Our target was the UL30 family ribosomal protein from Candidatus Parvarchaeota, and the sequence shown may be one domain of it: MEKICAVRIRSIIRANASVRRAVVALNLKKQNNCVILDKNPAIIGLLRQSEGVVTYGELNKETAAKLIGRALKQRGKKVEDLNAFIDSFFEGNAKLQDIGLKNLFRMHPPRGGFGRKGKSVPFKAGGSIGYRKEKINELLNRMM
The binder was a nanobody, numbered here straight along its chain rather than by an antibody scheme, and it started as: EVQLVESGGGLVQAGGSLRLSCVASGINIENTLMAWYRQPPGNERDWVATIFEDYIRYADSVKGRFTVSRDNAKNTLYLQMNSLEPEDTATYYCWDPYEQIWGQGTLVTVSS

The two are predicted to dock like this:
């Protein structure tokens, strides 16, 4: 299964009800929280509804290994073969619960900041919000 | 710990109907994004439906025939399957996309 990583990077205080519902459904209630989701039309629909406060893209295995490895270290846990777990996780055959993790990754603000045009402009236009394809992986690495 | 238990599968003839149930524990389905997936024999799992509050979406292959719903008091997710076709034969899984947890599945077999 393809995996999406989504990060909430803006406040929802002034967001409308549709945006807030999408953020709650995605469990992105706190700023700079990241979740790993399956890529399917329903998830993409929620991400599009929340694209004014969320950025997202296709998660690769290397970045997933760093996220999960970081979460394991923070909880004092180990997995015998992280790469094998990542392969199984992307196949849908392994669960984060099996290694004692929840699907919620608290991130730091990114080193080097967001794009030059800030957090209110889409990534495609040189800003920060919305769909950024594989560039989500670069952002996540700067937020660890 | 989150647990999901699917039931209600069985053998049904084409054109028939079946209702699947998924009982959840460790989460409150009222406040949780929930989904149904299915795995046809020898194939990968396919997304079927997703529900959160009044946000409901279906795969094109089941739209108009399947209805997802929930009973918050029983913490139970349902999949009503009507006009079943042999192509609907699969193991059906309840899925929590947020926790990335499935149940053990319930087999549905649709005969011609």
Every structure and every binding effect I describe was computed; none was measured at the bench.

The first mutant carried Leu33Asp. As a result of this substitution, affinity toward the target was predicted to be lost, and by a large margin. Leu33 sits in CDR1, and in the baseline it rested against the target's Leu46. The model gave no reliable placement for Asp33, so its new contacts can't be read. A likely reason is that a charged side chain suits a greasy neighbor like Leu46 poorly. The baseline stayed as it was.

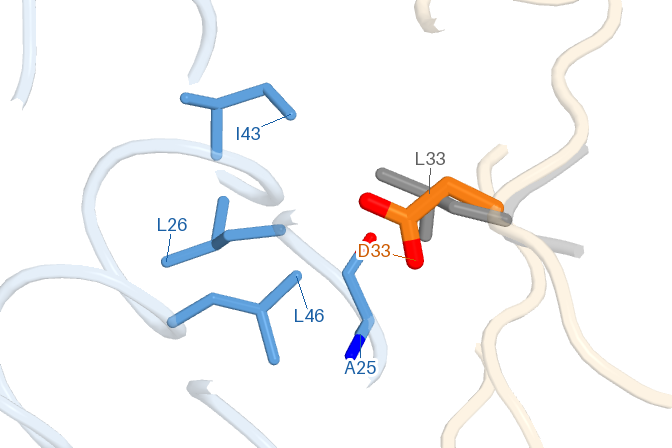
Close-up of Leu33Asp laid onto the earlier design's pose, with the old side chain in gray, the new one in orange, and target residues Ala25, Leu26, Ile43 and Leu46 in blue. Throughout, dashed lines are the polar contacts of just the one model drawn; the description keeps to bonds found in a majority of the models.

Next came Tyr55Asp, in CDR2. When it was introduced into the baseline, predicted binding was greatly weakened. Tyr55 had lain against the target's Arg21, Ala42 and Leu46, and its side chain hydrogen-bonded to the backbone of Ala42. Asp55 kept no steady contact. The binder's Arg57 picked up a hydrogen bond to Gln49, while Trp95 lost its own to Asp38. Presumably the small, charged Asp couldn't replace the broad aromatic surface, even with Arg21 nearby. The baseline was kept.

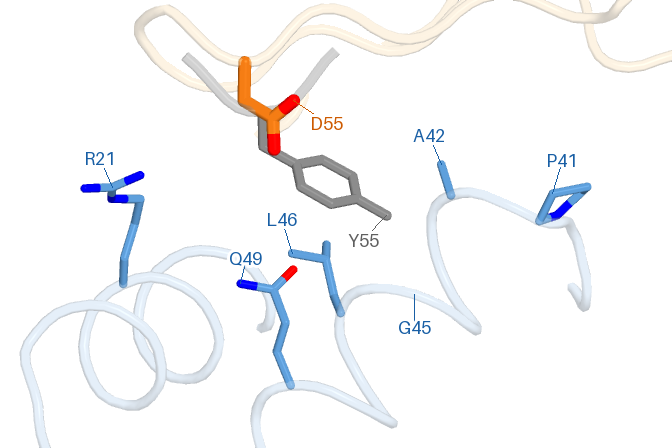
Close-up of Tyr55Asp, with target residues Arg21, Pro41, Ala42, Gly45, Leu46 and Gln49.

The next mutant paired Leu33Val with Gln100Leu. In comparison to the baseline, it showed a predicted loss of affinity, a plain one. Val33 moved its contact from Leu46 to Ala25. In CDR3, Gln100 had hydrogen-bonded to Lys3 and to the backbone of Ile36 while touching Phe89; Leu100 packed against Ile36, Phe89 and Asn103 but had no hydrogen bonds to offer. That lost polarity may have mattered, though the pair can't tell us which substitution did the harm. The baseline was unchanged.

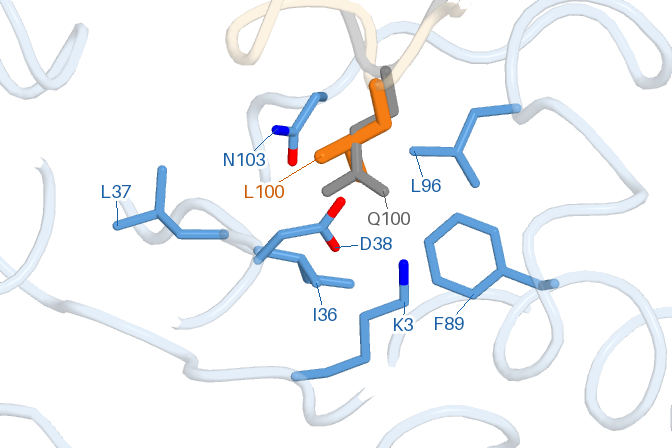
Close-up of Gln100Leu, with target residues Lys3, Ile36, Leu37, Asp38, Phe89, Leu96 and Asn103.

Back at position 55, we had Tyr55Val. With this substitution in place, binding was predicted to fall a long way. Val55 still met Arg21, but the contacts with Ala42 and Leu46 were gone, and so was the hydrogen bond. Nearby, Arg57 came off Ala42 as well. Val is greasy but small and has no polar group, which probably explains part of the drop. The baseline stood.

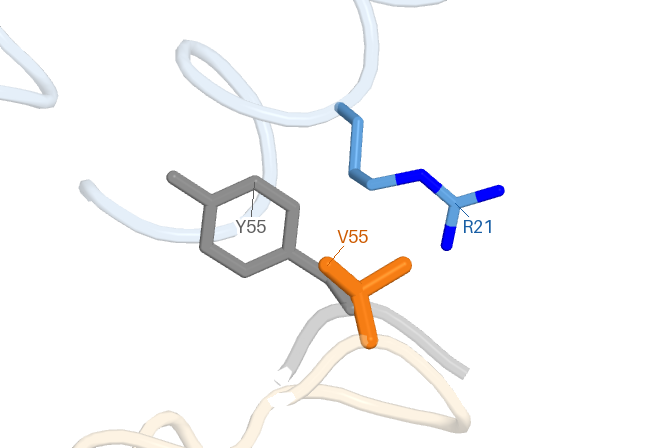
Close-up of Tyr55Val, the old binder laid onto the new pose, with target residue Arg21.

Then Tyr55Gly. The comment attached to it: seems to hurt binding badly, in the model's estimate. Gly has no side chain, so everything Tyr55 had offered to Arg21, Ala42 and Leu46 was removed. The model was also unsure how this mutant sat, so I wouldn't read any new contacts from it. We carried on from the same baseline.

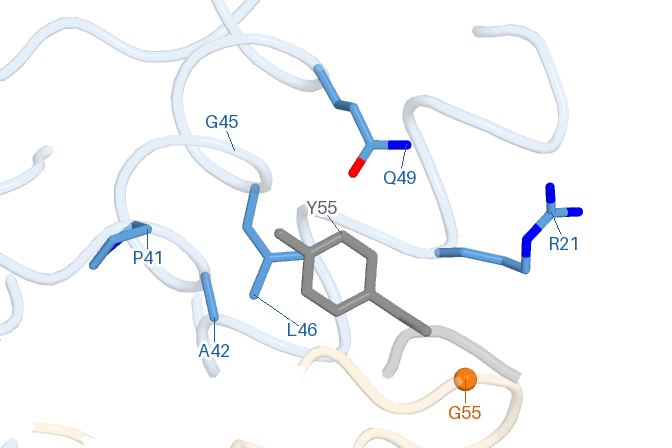
Close-up of Tyr55Gly, with target residues Arg21, Pro41, Ala42, Gly45, Leu46 and Gln49.

We also assessed Tyr55Thr; the binder was predicted to underperform the baseline by a wide margin. Thr55 has a hydroxyl, as Tyr does, yet it only grazed Arg21 and made no hydrogen bond to Ala42. The salt bridge to Arg21 passed from the binder's Asp54 to its neighbor Glu53. A hydroxyl on a short side chain was apparently not enough. The baseline held.

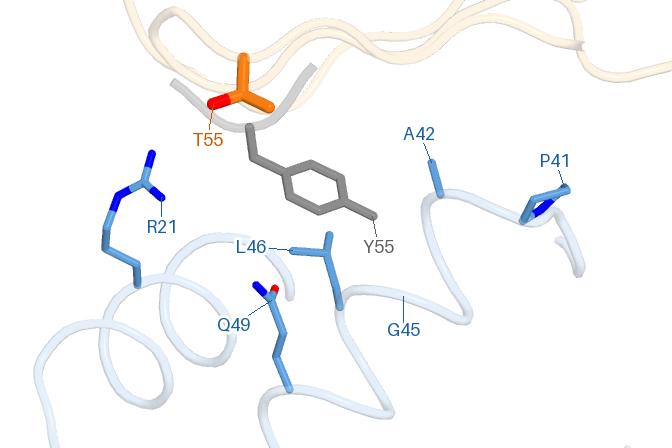
Close-up of Tyr55Thr, with target residues Arg21, Pro41, Ala42, Gly45, Leu46 and Gln49.

The next mutant joined Arg57Trp in CDR2 with Ile101His in CDR3. As a result of the two together, predicted affinity was lost, plainly though not drastically. Arg57 had rested on Ala42; Trp57 lay on Ala22 and Leu46 instead. Ile101 had packed against Lys95 and Gln97, while His101 made only slight contact with Lys95. The whole binder shifted, and Tyr37 and Trp47 both lost contacts with Asn40. A bulky Trp may have forced that shift, but the two substitutions weren't separated. The baseline remained.

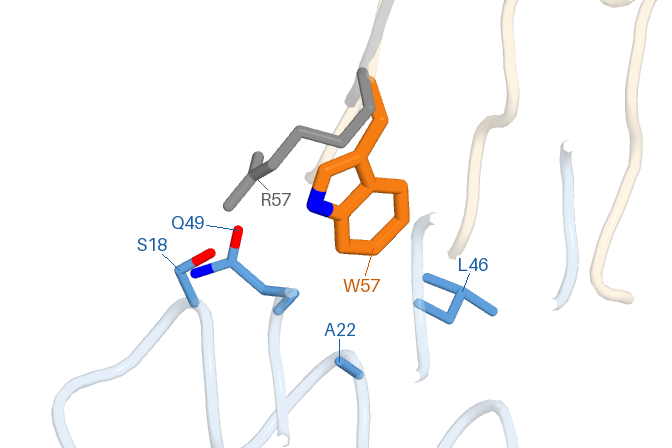
Close-up of Arg57Trp, the old binder laid onto the new pose, with target residues Ser18, Ala22, Leu46 and Gln49.

Pro97Ser/Glu99Gln followed, both in CDR3. When this pair was introduced into the baseline, predicted binding was weakened. Pro97 had made only light contact with Ile36, Leu37 and Asn103, and Ser97 touched Ala25 and Asn103 just as lightly. Glu99 had brushed Lys102 and Asn103; Gln99 settled more firmly on Lys102. Elsewhere, Leu33 swapped Leu46 for Ile43, and Tyr55 lost its packing on Ala42. Those losses fit the result, but they don't say which substitution was responsible. The baseline was retained.

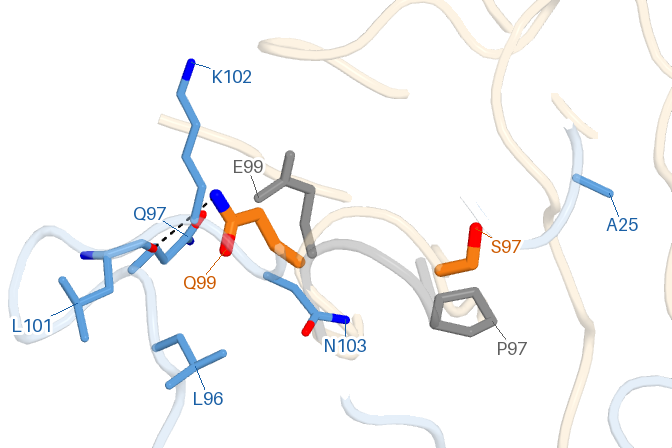
Close-up of Pro97Ser and Glu99Gln, with target residues Ala25, Leu96, Gln97, Leu101, Lys102 and Asn103.

Next, Phe52Tyr in CDR2. In comparison to the baseline, the binder carrying it showed a predicted gain in affinity. Phe52 had packed against Arg21, Val24 and Ala25; Tyr52 kept Arg21 and Ala25 and let go of Val24. The ring stayed and a hydroxyl was added, but no new hydrogen bond appeared, so the contacts don't really explain the gain. Phe52Tyr was carried forward into a new baseline.

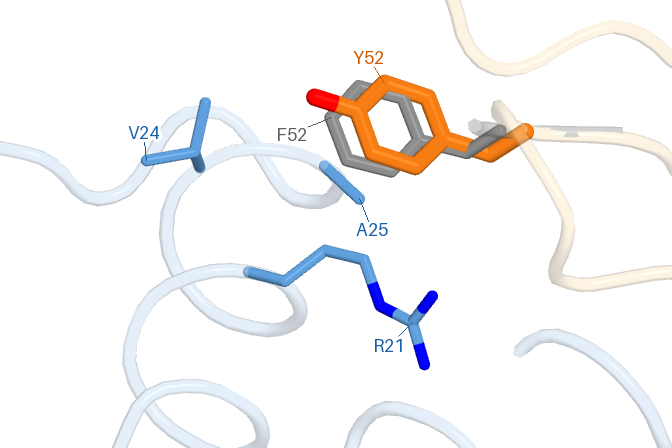
Close-up of Phe52Tyr, with target residues Arg21, Val24 and Ala25.

On that background we had Tyr55Pro. With it in place, binding was predicted to fall steeply. In this baseline, Tyr55 packed on Ala42 and Leu46 and kept its side-chain hydrogen bond to the backbone of Ala42. Pro55 has neither an aromatic ring nor a hydroxyl, which may account for the loss, although its placement was too uncertain to describe. The Phe52Tyr design stayed the baseline.

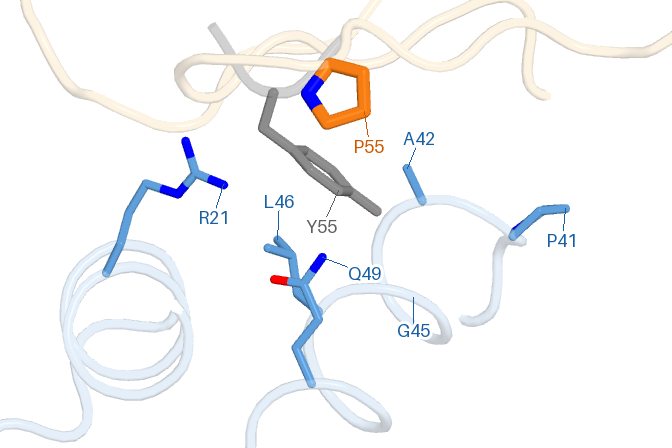
Close-up of Tyr55Pro laid onto the earlier design's pose, with target residues Arg21, Pro41, Ala42, Gly45, Leu46 and Gln49.

Then Tyr98Arg, in CDR3. The comment attached to it: seems to help binding, as far as the predictions go. Tyr98 had hydrogen-bonded to Asn27, packed on Asn27 and Asn103, and used its backbone to hydrogen-bond to Asn103. Arg98 kept all of that except the packing on Asn103. So the contacts show what was preserved, not where the gain came from. Tyr98Arg joined the baseline.

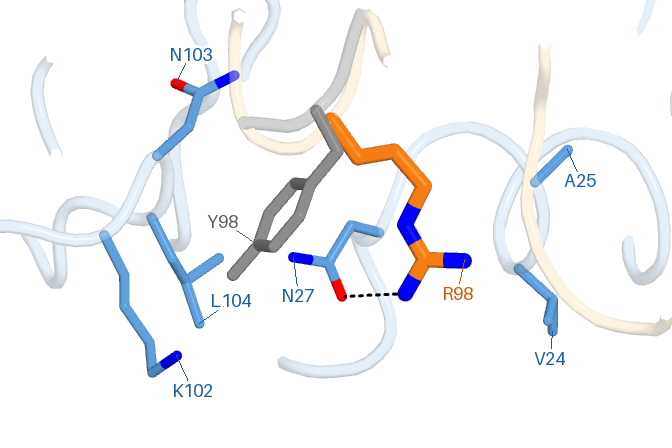
Close-up of Tyr98Arg, with target residues Val24, Ala25, Asn27, Lys102, Asn103 and Leu104.

We assessed Gln100Thr; the binder was expected to underperform the baseline by a lot. Gln100 had hydrogen-bonded to Lys3 and packed on Phe89 and Asn103. Thr100 still touched Phe89 and hydrogen-bonded to Asn103, but it lost Lys3. Arg98 also lost its hydrogen bond to Asn27. Thr is polar but shorter, so reach may be what was missing. The baseline didn't move.

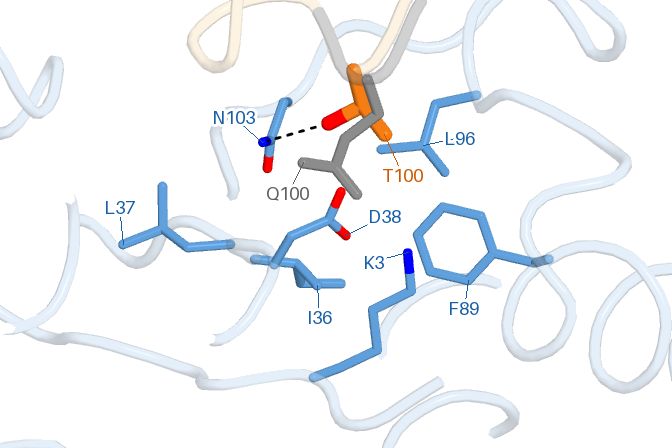
Close-up of Gln100Thr, with target residues Lys3, Ile36, Leu37, Asp38, Phe89, Leu96 and Asn103.

The next mutant combined Thr32Val in CDR1 with Pro97Gln in CDR3. As a result of the pair, affinity toward the target was predicted to be gained. Position 32 had no steady contact before or after. Pro97 had offered a backbone hydrogen bond to Asn103; Gln97 instead hydrogen-bonded to Asp38 and packed on Asp38 and Ile43. A longer, polar side chain plausibly suits Asp38, but Thr32Val was never tested apart from it. Around them, Glu99 gained a hydrogen bond to the backbone of Asn103, while Arg98 lost its own to Asn27. Both substitutions went into the baseline.

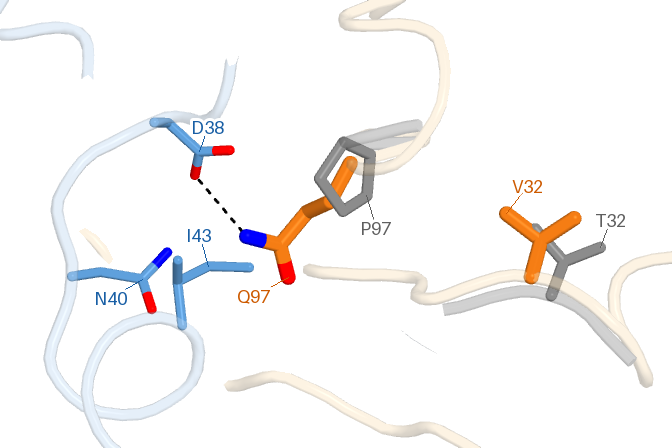
Close-up of Thr32Val and Pro97Gln, with target residues Asp38, Asn40 and Ile43.

When Tyr55Arg was introduced into this baseline, binding was predicted to weaken, a plain drop. Arg55 lay against Arg21, putting two positive charges close together, and it gave up Ala42 and Leu46. Leu33 lost its contacts with Ala25 and Leu46 too. Repulsion may have added to the loss of the aromatic ring. The baseline stayed put.

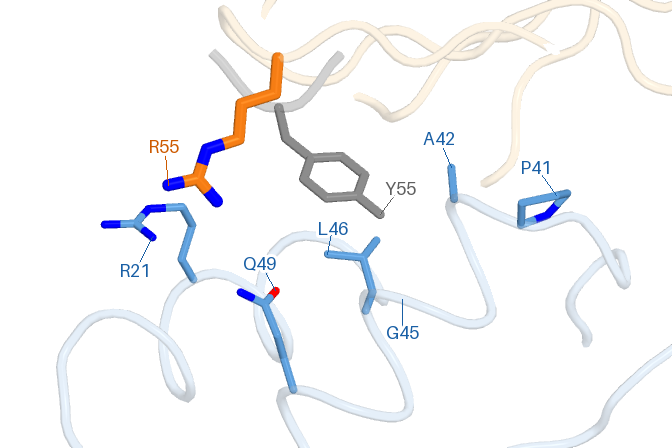
Close-up of Tyr55Arg, with target residues Arg21, Pro41, Ala42, Gly45, Leu46 and Gln49.

Glu53Ala/Tyr55Glu came next, both in CDR2. In comparison to the baseline, this mutant showed a large predicted loss of affinity. Glu53 had only skimmed Arg21, and Ala53 made no steady contact. Glu55 made none either, leaving Ala42 and Leu46 uncovered by that residue. The loss of Tyr55 is the likelier cause, given the other mutants there, but the pair doesn't prove it. The baseline was kept.

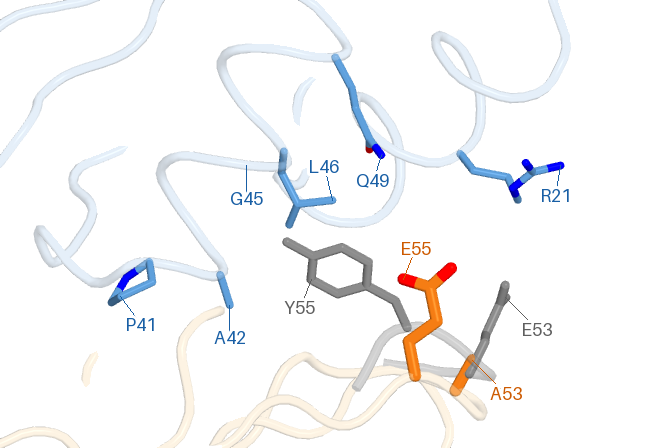
Close-up of Glu53Ala and Tyr55Glu, with target residues Arg21, Pro41, Ala42, Gly45, Leu46 and Gln49.

With Glu99Asn in place, binding was predicted to stay about level. Glu99 had packed on Lys102 and hydrogen-bonded to the backbone of Asn103; the shorter, uncharged Asn99 merely grazed Asn103. Those contacts evidently counted for little in the prediction. With no clear gain, the substitution was not carried forward.

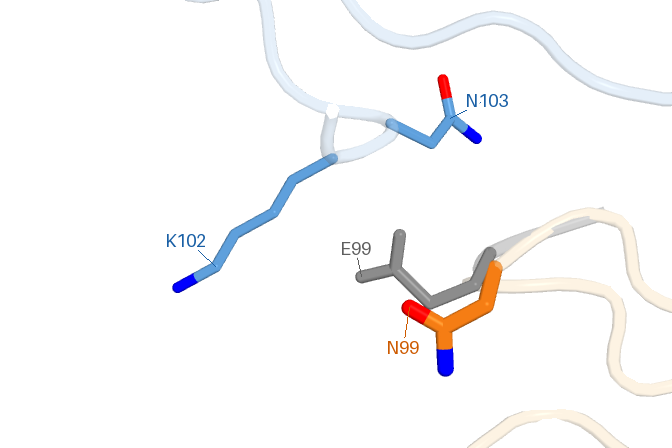
Close-up of Glu99Asn, with target residues Lys102 and Asn103.

Then Tyr52Phe/Tyr55Lys. The comment attached to the pair: seems to hurt binding severely, by prediction. Phe52 packed on Arg21, Val24 and Ala25, more than Tyr52 had managed with Ala25 alone. Lys55, though, barely reached Arg21, another positive charge, and lost Ala42 and Leu46. The salt bridge from Asp54 to Arg21 went too. Losing Tyr55 fits the drop, but the two changes came together. The baseline was unchanged.

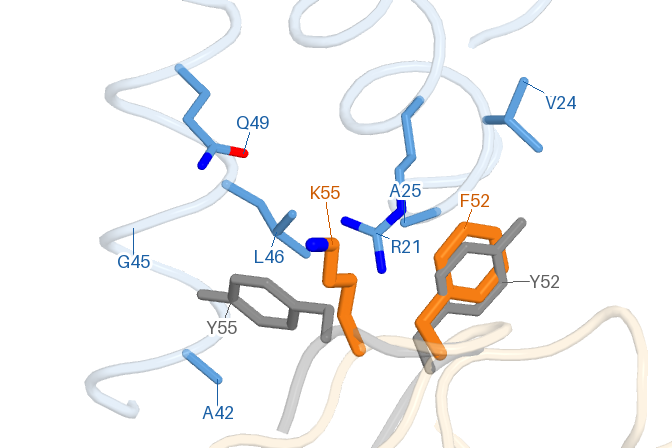
Close-up of Tyr52Phe and Tyr55Lys, with target residues Arg21, Val24, Ala25, Ala42, Gly45, Leu46 and Gln49.

That left the baseline carrying Thr32Val, Phe52Tyr, Pro97Gln and Tyr98Arg as the best design overall, predicted to bind far better than the start: EVQLVESGGGLVQAGGSLRLSCVASGINIENVLMAWYRQPPGNERDWVATIYEDYIRYADSVKGRFTVSRDNAKNTLYLQMNSLEPEDTATYYCWDQREQIWGQGTLVTVSS

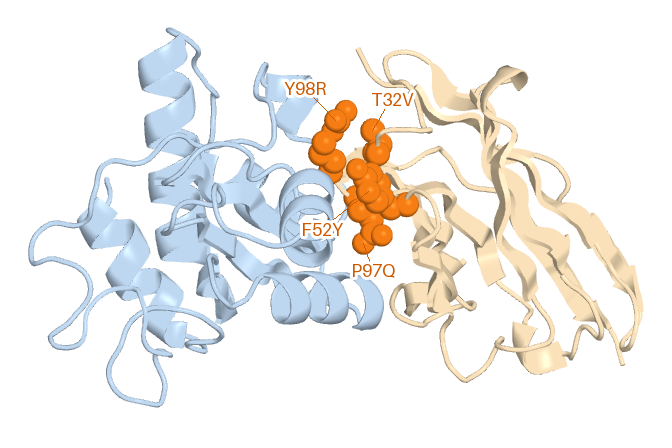
The whole final complex, with the target in pale blue, the binder in pale orange, and the side chains that differ from the start as orange spheres.

So what does this target want from a binder, as far as the predictions go? Above all, they favor Tyr at position 55, packed on Ala42 and Leu46 and hydrogen-bonded to the backbone of Ala42. Small, charged and Pro replacements all lost there, though no other aromatic was tried. Position 33 favors a greasy Leu beside Leu46 and Ala25; avoid Asp, and treat Val as unresolved. Position 100 favors Gln, long and polar enough to reach Lys3: Thr lost clearly, and Leu lost as part of a pair.

Position 52 favors an aromatic, with Tyr ahead of Phe in the one clean comparison. Position 98 favors Arg over Tyr, for reasons the contacts don't show. Gln at 97 looks promising beside Asp38, with the credit still shared with Val32. Position 99 seems tolerant, since Asn did about as well as Glu. And I'd be wary of swapping Arg57 for Trp or Ile101 for His, though only the pair was tested.